# A minibinder at the edge of a thioesterase sheet

The starting design is an 84-residue minibinder that lays its first strand alongside a strand of the target, a thioesterase family protein from Micrococcales. Its first helix rests against a neighbouring target helix and loop. All structures and binding outcomes here are computed, not measured.

Target: MPRSMHRNIVPADGPDQPQRRFRCEIPVRWSDQDVNGHVNNARVVTLMEEARLLWLNRRAASAGVESFSHPKFVVALNVDFLKPISYGPALELCLAISRIGTSSFTVSYEASQDTHTVFRASTVLVVIDRSSGRPRALHAEEIAYLTGYTTLDHEANNIGETND

Starting design: SDPWRFTLRRGPDDAIVTVELPSLDPETERSVADIVKLEVPPGSPILVIIKPPPDSAAADAPPQLHQWSIDADGKLRIDGRELD

Computed backbone of the complex, before any changes:
């Protein structure tokens, strides 16, 4: 297995490059439970936000996309609550980009415990000009960052189209 | 519990927030109240629409509508009543 340990892997600029998804594992705290022993559904929304902060604020800044630390506004939220979330197993959360617009983009979420899906979700975010408080166009480097996380499972190359 | 869908949208100009639910039993109401307190700024009117699932006995009934709001102190009002 030694080939996967080489640190000099250079990203390729081709259709051969695998599409990325942002994955994180989030511990489920005992205090997250309601009286029924299941995680409160509002905690789902906060976990989604925490994952976005890691991905779009911290990871993107490390990749040179500093502008994603600026305000974004959630204009739509959809959650399919499929199964209760239990205390014990960590929650595996998988994020991808399903659409990139002029001033907005859509994040898709799939969460699982012990290989079964507990929720699926999506959020539409609008990037905000800090000085005016109004929507702004995505910058080219933001679009490039998001395109690296565009899923191919259901929208081949059209998801990266930005009206440019 | 049974699967269910929560949908929240902000309308044009962010003047009205719309929330769609299949039902408003007490467990669902608490969950939705907690979510909207996180996601909706104070002062935004919230329209809650109850649409039973298409495969239910009530699928053809008209949707039920409720008005929620969050005051400046972060307290949720449901159809004019204040939550303690």
């Amino acid at each position: 297995m030694p080939r996967s340990m080489h640190r000099n892997i250079v990203p390729a600029d081709g259709p051969d490059q695998p599409q990325r998804r942002f994955r994180c594992e989030i511990p489920v705290r005992w205090s997250d439970q309601d009286v029924n022993g299941h995680v409160n559904n509002a905690r789902v929304v906060t976990l989604m936000e925490e994952a976005r902060l890691l991905w779009l604020n911290r990871r993107a800044a490390s990749a040179g996309v500093e502008s994603f630390s600026h305000p974004k506004f959630v204009v739509a939220l959809n959650v399919d609550f499929l199964k209760p979330i239990s205390y014990g197993p960590a929650l595996e959360l998988c994020l991808a980009i399903s659409r990139i617009g002029t001033s907005s983009f859509t994040v898709s979420y799939e969460a699982s415990q012990d290989t079964h899906t507990v929720f699926r979700a999506s959020t539409v975010l609008v990037v905000i000009d800090r000085s005016s408080g109004r929507p702004r166009a995505l910058h080219a480097e933001e679009i490039a960052y998001l395109t690296g996380y565009t899923t191919l499972d259901h929208e081949a190359n059209n998801i990266g189209e930005t009206n440019d | 519990s049974d699967p269910w869908r929560f949908t929240l949208r902000r309308g044009p100009d962010d003047a009205i927030v719309t929330v769609e639910l299949p039902s408003l039993d007490p467990e669902t109401e608490r969950s939705v109240a907690d979510i909207v307190k996180l996601e909706v700024p104070p002062g935004s009117p919230i329209l809650v629409i109850i649409k039973p699932p298409p495969d239910s006995a009530a699928a053809d009934a008209p949707p039920q509508l409720h008005q929620w709001s969050i005051d400046a102190d972060g307290k949720l009002r449901i159809d004019g009543r204040e939550l303690d």

Binder residues Trp4, Phe6, Leu8 and Arg10 form backbone hydrogen bonds with target Phe81, Val79, Leu77 and Val75, respectively. On the binder helix, Ile35, Leu38 and Glu39 cover a patch around target Ala42 and Val45.

## The paired strand and its neighbouring helix

Binder Leu8, whose backbone bonds to target Leu77, becomes Ile. In which direction, if any, does predicted binding move?

Result: Upward; predicted binding improves, and Ile8 is carried forward. It keeps the backbone bond and packs against target Leu77, which binder Phe6 stops touching. Isoleucine's preference for strands may help in this setting.

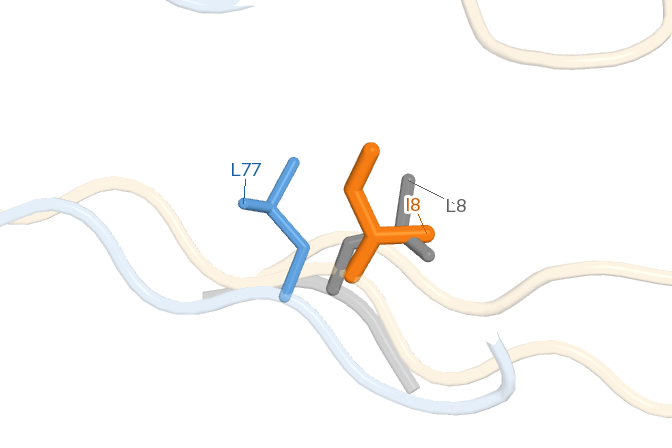
Leu8 to Ile beside target Leu77, with the old side chain gray, the new one orange and the target residue blue. These views use one predicted model apiece and draw its polar contacts as dashes; a bond that most other predictions lack is treated as absent in the text.

The next design combines Arg10 to Met with Glu27 to Arg. Arg10 bonds to the backbone of target Val74 and Val75, while Glu27 lies near the like-charged target Asp34. If built, would it beat the best design so far?

Result: Probably not; it is predicted to fall far short, with no reliable placement. Methionine lacks arginine's side-chain hydrogen-bond donors, but either substitution could be responsible.

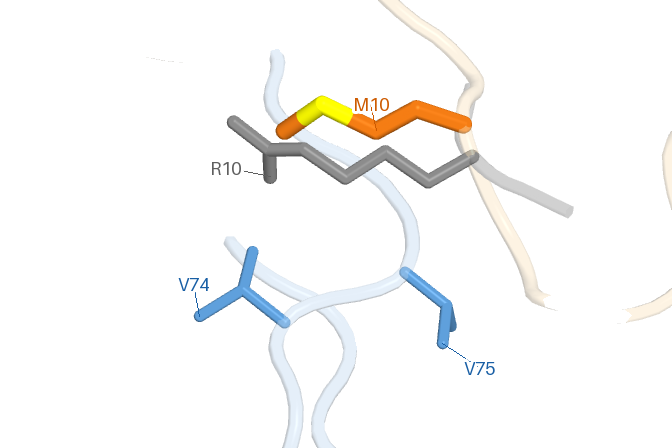
Arg10 to Met, with target Val74 and Val75.

Binder Ile8 rests on target Leu77, and binder Ser31 hydrogen-bonds to target Asn41. Would you expect Ile8 to Phe with Ser31 to Leu to help engagement?

Result: No, they are expected to hinder it greatly. Phe8 touches target Ala76 and Leu77, but Leu31 cannot keep the bond to Asn41, and binder Asp34 loses its bond to target Asn40. The polar losses may outweigh the added packing.

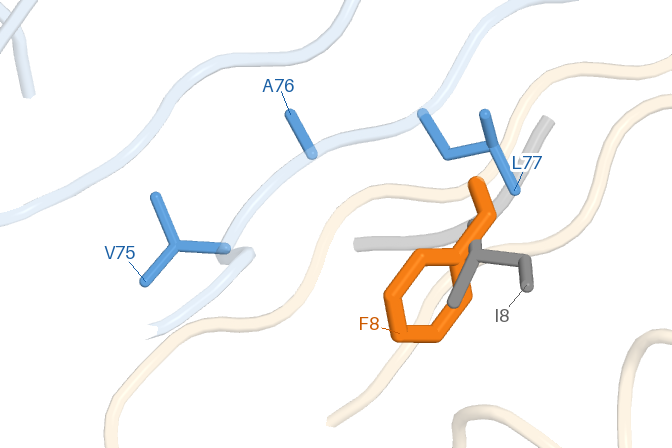
Ile8 to Phe, with target Val75, Ala76 and Leu77.

Binder Thr7 and Ser31 hydrogen-bond to target Asn78 and Asn41, respectively, and Ile35 touches target Asn41, Ala42 and Phe81. Is predicted binding lower or higher after Thr7 to Ser, Ser31 to Asp and Ile35 to Leu?

Result: Higher, by prediction, and all three are kept. Both hydrogen bonds survive, Asp31 also reaches target Asn40, and Leu35 covers target Ala42, Val45 and Phe81. The helix may fit better, though no single substitution can be credited.

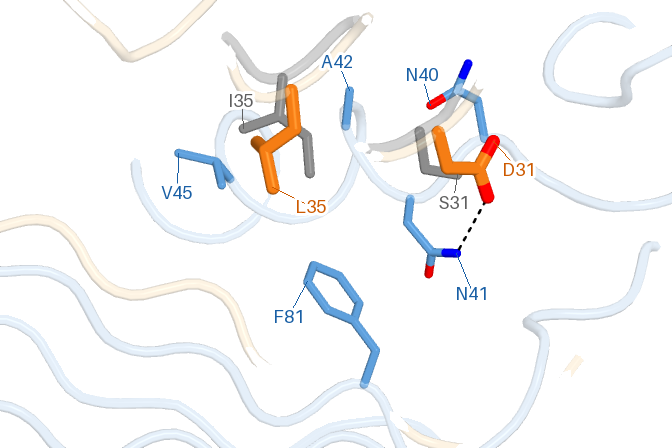
Ser31 to Asp and Ile35 to Leu, with target Asn40, Asn41, Ala42, Val45 and Phe81.

## Around target Phe81 and the nearby loop

Binder Trp4 lies against target Asn41 and Phe81, Ser7 bonds to target Asn78, and Arg9 grazes target Val75 and Ala76. Which way does predicted binding move with Trp4 to Val, Ser7 to Phe and Arg9 to Val?

Result: Sharply downward, and no dependable complex is predicted. Losing the broad tryptophan ring or the serine hydroxyl could explain it.

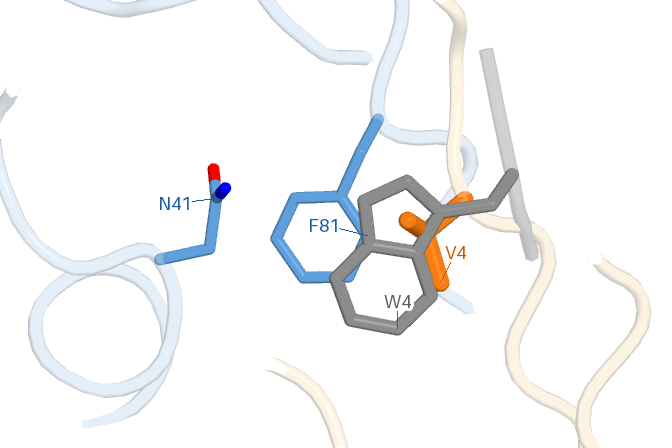
Trp4 to Val, laid onto the earlier design's pose, with target Asn41 and Phe81.

Binder Arg10 bonds to target Val74 and Val75, Arg30 forms a salt bridge with target Asp34, and Leu35 covers target Ala42, Val45 and Phe81. Would a design with Arg10 to Lys, Arg30 to Pro and Leu35 to Val beat the best so far?

Result: Probably not; its computed binding is far poorer. The Val74 bond, the salt bridge and position 35's contact with Phe81 all disappear. Proline may also distort the helix.

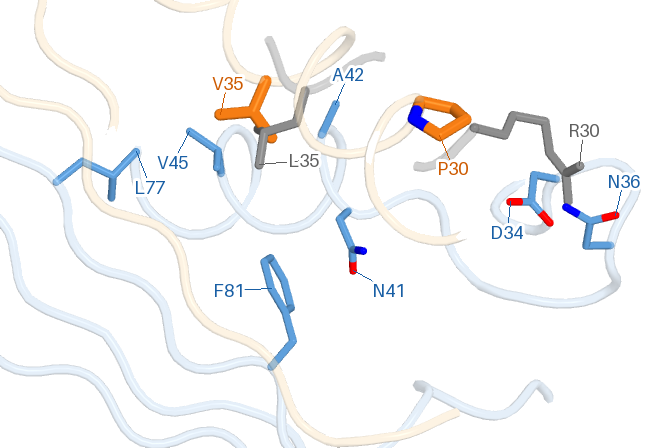
Leu35 to Val and Arg30 to Pro, with target residues including Asp34, Ala42, Val45 and Phe81.

Binder Pro3 rests on target Leu82, Arg9 skims target Val75 and Ala76, and Glu27 touches target His38 near target Asp34. Should Pro3 to Glu, Arg9 to Gln and Glu27 to Ser help engagement?

Result: No, predicted engagement suffers badly. Glu3 and Gln9 make much the same contacts, while Ser27 has no lasting partner. Losing proline's rigidity or the His38 contact may outweigh any relief from charge repulsion.

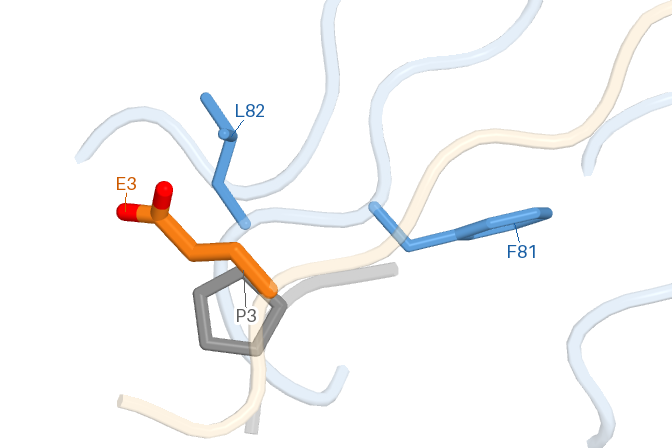
Pro3 to Glu, with target Phe81 and Leu82.

Trp4 to Val removes the ring beside target Asn41 and Phe81, and Ser7 to Arg replaces the partner of target Asn78. Is predicted binding lower or higher with both?

Result: Much lower, with no convincing bound arrangement predicted. Both designs containing Val4 fare this way, which casts suspicion on it, but both also enlarge position 7.

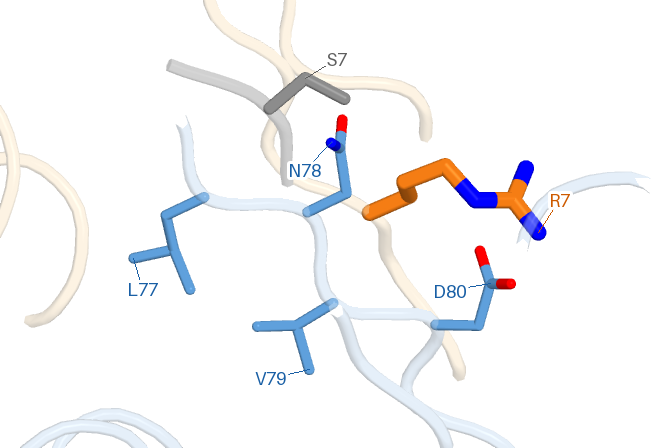
Ser7 to Arg, laid onto the earlier design's pose, with target Leu77, Asn78, Val79 and Asp80.

## Between the target's helix and strand

Binder Glu39 leans on target Val45. For Glu39 to Lys, what is the direction of any change in binding?

Result: There is essentially no predicted change, so Glu39 stays. Lys39 forms a salt bridge with target Glu49 and touches target Leu77. The cost of stripping water from the charges may offset their attraction.

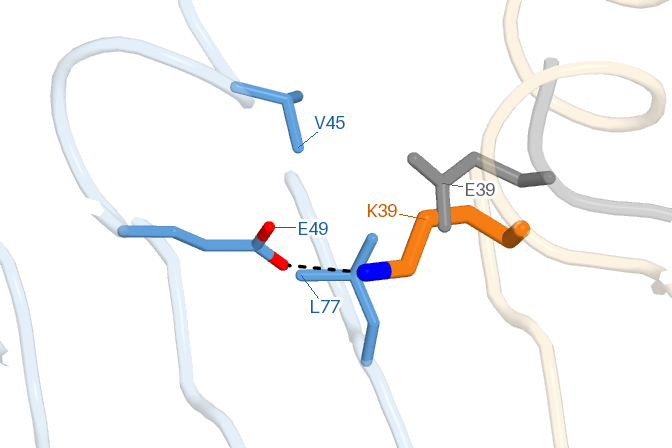
Glu39 to Lys, with target Val45, Glu49 and Leu77.

Binder Ile8 contacts target Leu77, and binder Asp34 hydrogen-bonds to target Asn40. Would Ile8 to Val with Asp34 to Leu beat the best design so far?

Result: Probably not; they are predicted to be even, and neither substitution is kept. Val8 preserves the Leu77 contacts, while Leu34 exchanges the hydrogen bond for packing against target Ala42, possibly a fair trade.

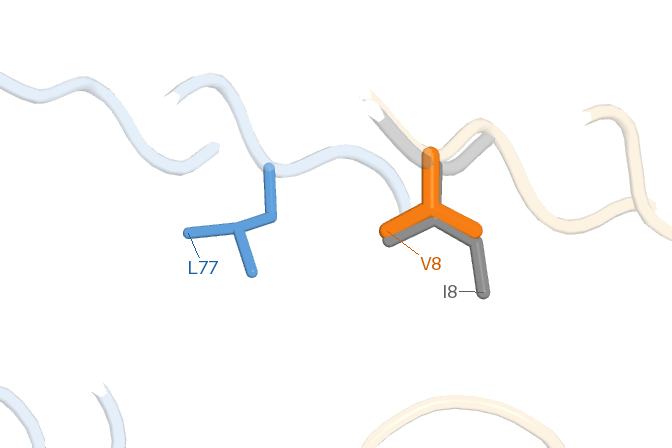
Ile8 to Val, with target Leu77.

Binder Ser1 brushes target Pro84, Pro3 touches target Leu82, and Asp31 sits against target Asn40 and bonds to target Asn41. Would you expect Ser1 to Gly, Pro3 to Ile and Asp31 to Ala to help?

Result: No, they are predicted to hinder binding severely. Ile3 still meets Leu82, but Gly1 makes no stable contact and Ala31 scarcely reaches Asn41. The missing hydrogen bond is one plausible cause.

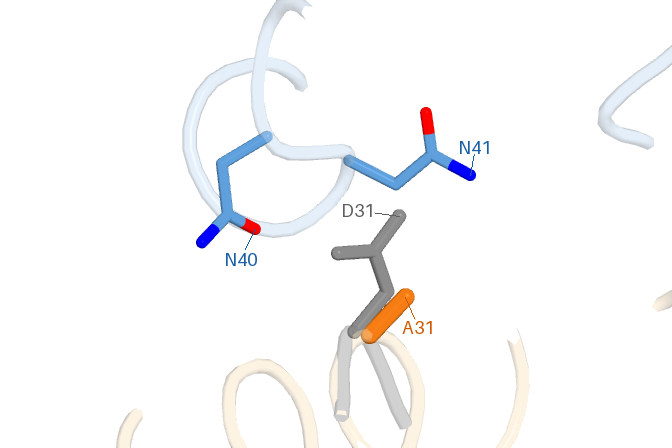
Asp31 to Ala, with target Asn40 and Asn41.

Binder Phe6 touches target Leu77 and pairs with target Val79, while Pro3 and Asp31 meet target Leu82 and Asn41. Is predicted binding lower or higher after Pro3 to Val, Phe6 to Trp and Asp31 to Ala?

Result: Far lower, and the modelled binder has no trustworthy position. Tryptophan might crowd the interface, though the previous design also suffers with positions 3 and 31 changed and Phe6 intact.

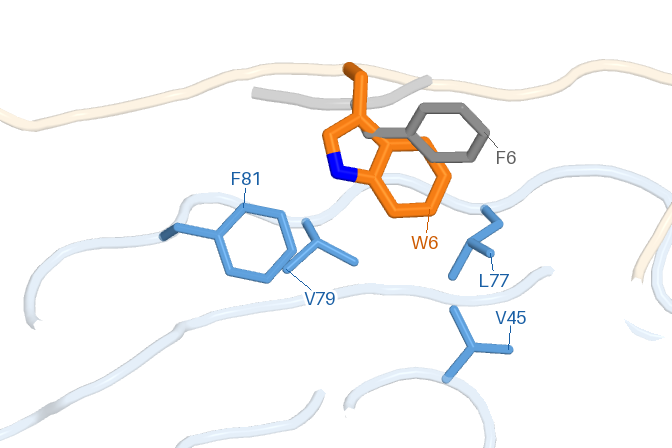
Phe6 to Trp, with target Val45, Leu77, Val79 and Phe81.

Binder Leu35 spans target Ala42, Val45 and Phe81. Which way does predicted binding go with Leu35 to Val alone?

Result: Downward; predicted binding deteriorates. Val35 keeps Ala42 and Val45 but appears too short to reach Phe81. Binder Phe6 also loses target Leu77, and binder Ser7 its hydrogen bond. The drop is smaller than when Lys10 and Pro30 accompany Val35, suggesting that pair adds harm.

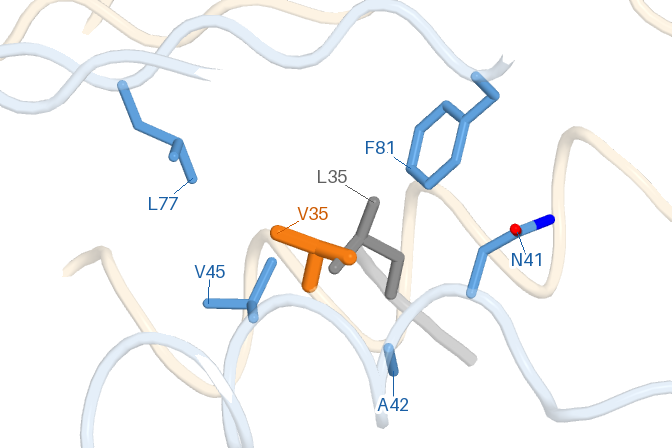
Leu35 to Val, with target Asn41, Ala42, Val45, Leu77 and Phe81.

Binder Ile8 lies against target Leu77, and binder Glu39 against target Val45. If built, would a design with Ile8 to Leu and Glu39 to Met beat the best so far?

Result: Most likely, yes; predicted binding improves and both are carried forward. Leu8 retains only its backbone bond, and binder Leu35 loses Val45, but Met39 reaches target Val45, Val74 and Leu77. A flexible nonpolar chain plausibly suits that patch, although its effect is not isolated.

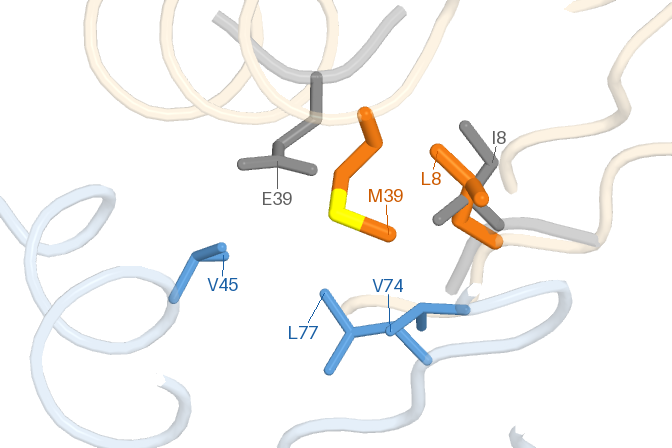
Glu39 to Met and Ile8 to Leu, with target Val45, Val74 and Leu77.

## The strand's side chains and the helix face

Binder Trp4 meets target Phe81 through both packing and a backbone bond. Would you expect Trp4 to Ile to help engagement?

Result: No, a large loss is predicted. Ile4 keeps both kinds of contact, so the contacts alone do not explain it. The broad aromatic surface may supply something a smaller branched chain cannot.

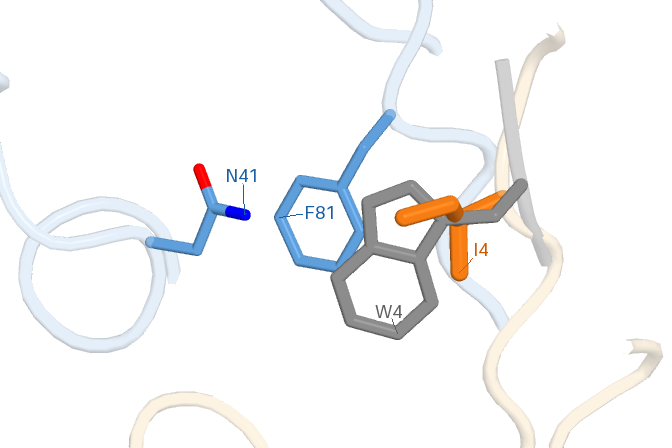
Trp4 to Ile, with target Asn41 and Phe81.

Binder Phe6 touches target Leu77, Ser7 bonds to target Asn78, and Leu8 pairs with the Leu77 backbone. Is predicted binding lower or higher after Phe6 to Leu, Ser7 to Glu and Leu8 to Val?

Result: Neither; it is computed to be essentially the same, and none is kept. Leu6 meets target Phe81, and Glu7 touches Asn78 without bonding. Preserved backbone pairing and a new bond from binder Asp31 to target His38 may compensate for lost helix packing.

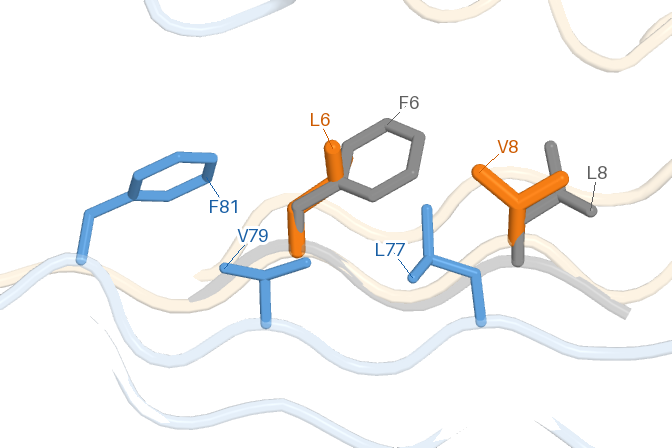
Phe6 to Leu and Leu8 to Val, with target Leu77, Val79 and Phe81.

Binder Pro3 touches target Leu82, Glu27 lies near target Asp34, and Asp31 bonds to target Asn41. In which direction do Pro3 to Met, Glu27 to Asn and Asp31 to Asn move binding?

Result: Downward; predicted binding weakens. Met3 keeps Leu82, Asn27 has no consistent partner, and Asn31 touches Asn41 without bonding. That loss may contribute, along with reduced packing by binder Leu38 and Met39.

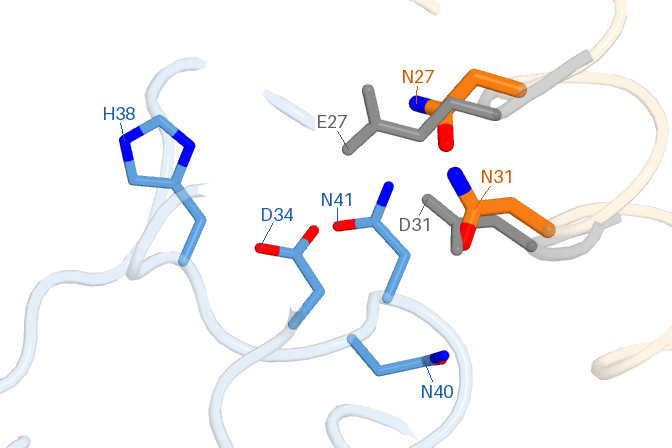
Asp31 to Asn and Glu27 to Asn, with target Asp34, His38, Asn40 and Asn41.

Binder Leu8 pairs with target Leu77, and Met39 covers target Val45, Val74 and Leu77. Would Leu8 to Lys with Met39 to Arg beat the best design so far?

Result: Probably not; it is predicted to fall far short and has no credible docked position. Two charges near a nonpolar patch may be costly. Since lysine is tolerated at position 39 earlier, positive charge there is unlikely to be the whole explanation.

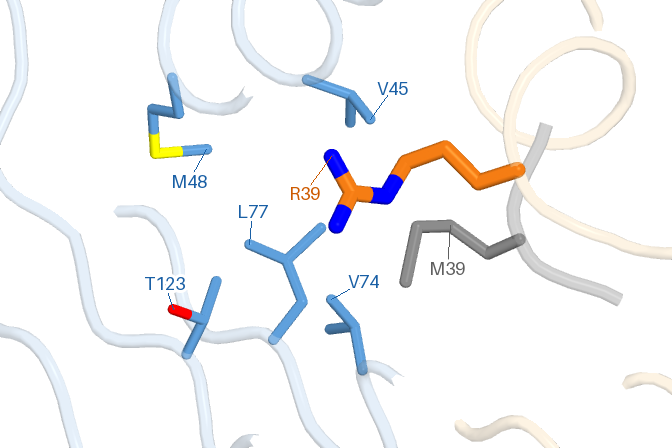
Met39 to Arg, laid onto the earlier design's pose, with target Val45, Met48, Val74, Leu77 and Thr123.

## The whole interface

The best design overall carries Thr7 to Ser, Ser31 to Asp, Ile35 to Leu and Glu39 to Met, with position 8 back at leucine. Its predicted binding is far better than the starting design's, and its interface is modelled with confidence.

Final design: SDPWRFSLRRGPDDAIVTVELPSLDPETERDVADLVKLMVPPGSPILVIIKPPPDSAAADAPPQLHQWSIDADGKLRIDGRELD

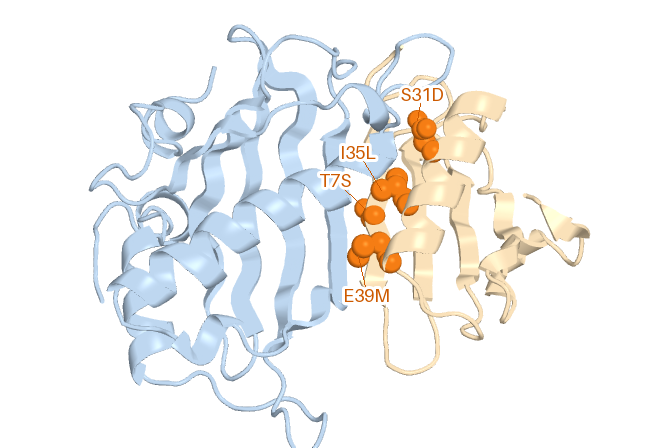
The final complex, with the target pale blue, the binder pale orange and side chains that differ from the start as orange spheres.

The predictions favor a binder strand paired with target Val75 through Phe81, with tryptophan at position 4 and with Arg10 reaching the backbone of target Val74. Binder positions 6 and 8 accept some nonpolar variety: Phe or Leu at 6, and Leu, Ile or Val at 8. Position 7 accommodates Ser, Thr or Glu beside target Asn78.

On the binder helix, they favor a small polar residue at 31, such as Asp, that bonds to target Asn41. They also favor leucine at 35 reaching target Phe81, and methionine at 39 over target Val45, Val74 and Leu77.

The clearest things to avoid are shrinking binder Trp4 or Leu35, each unfavorable as a single substitution. Designs that replace Pro3, Arg10 or Glu27, put proline at 30, make position 31 nonpolar, or put Phe or Lys at 8 are also predicted to bind less well, though that evidence comes only from combined substitutions.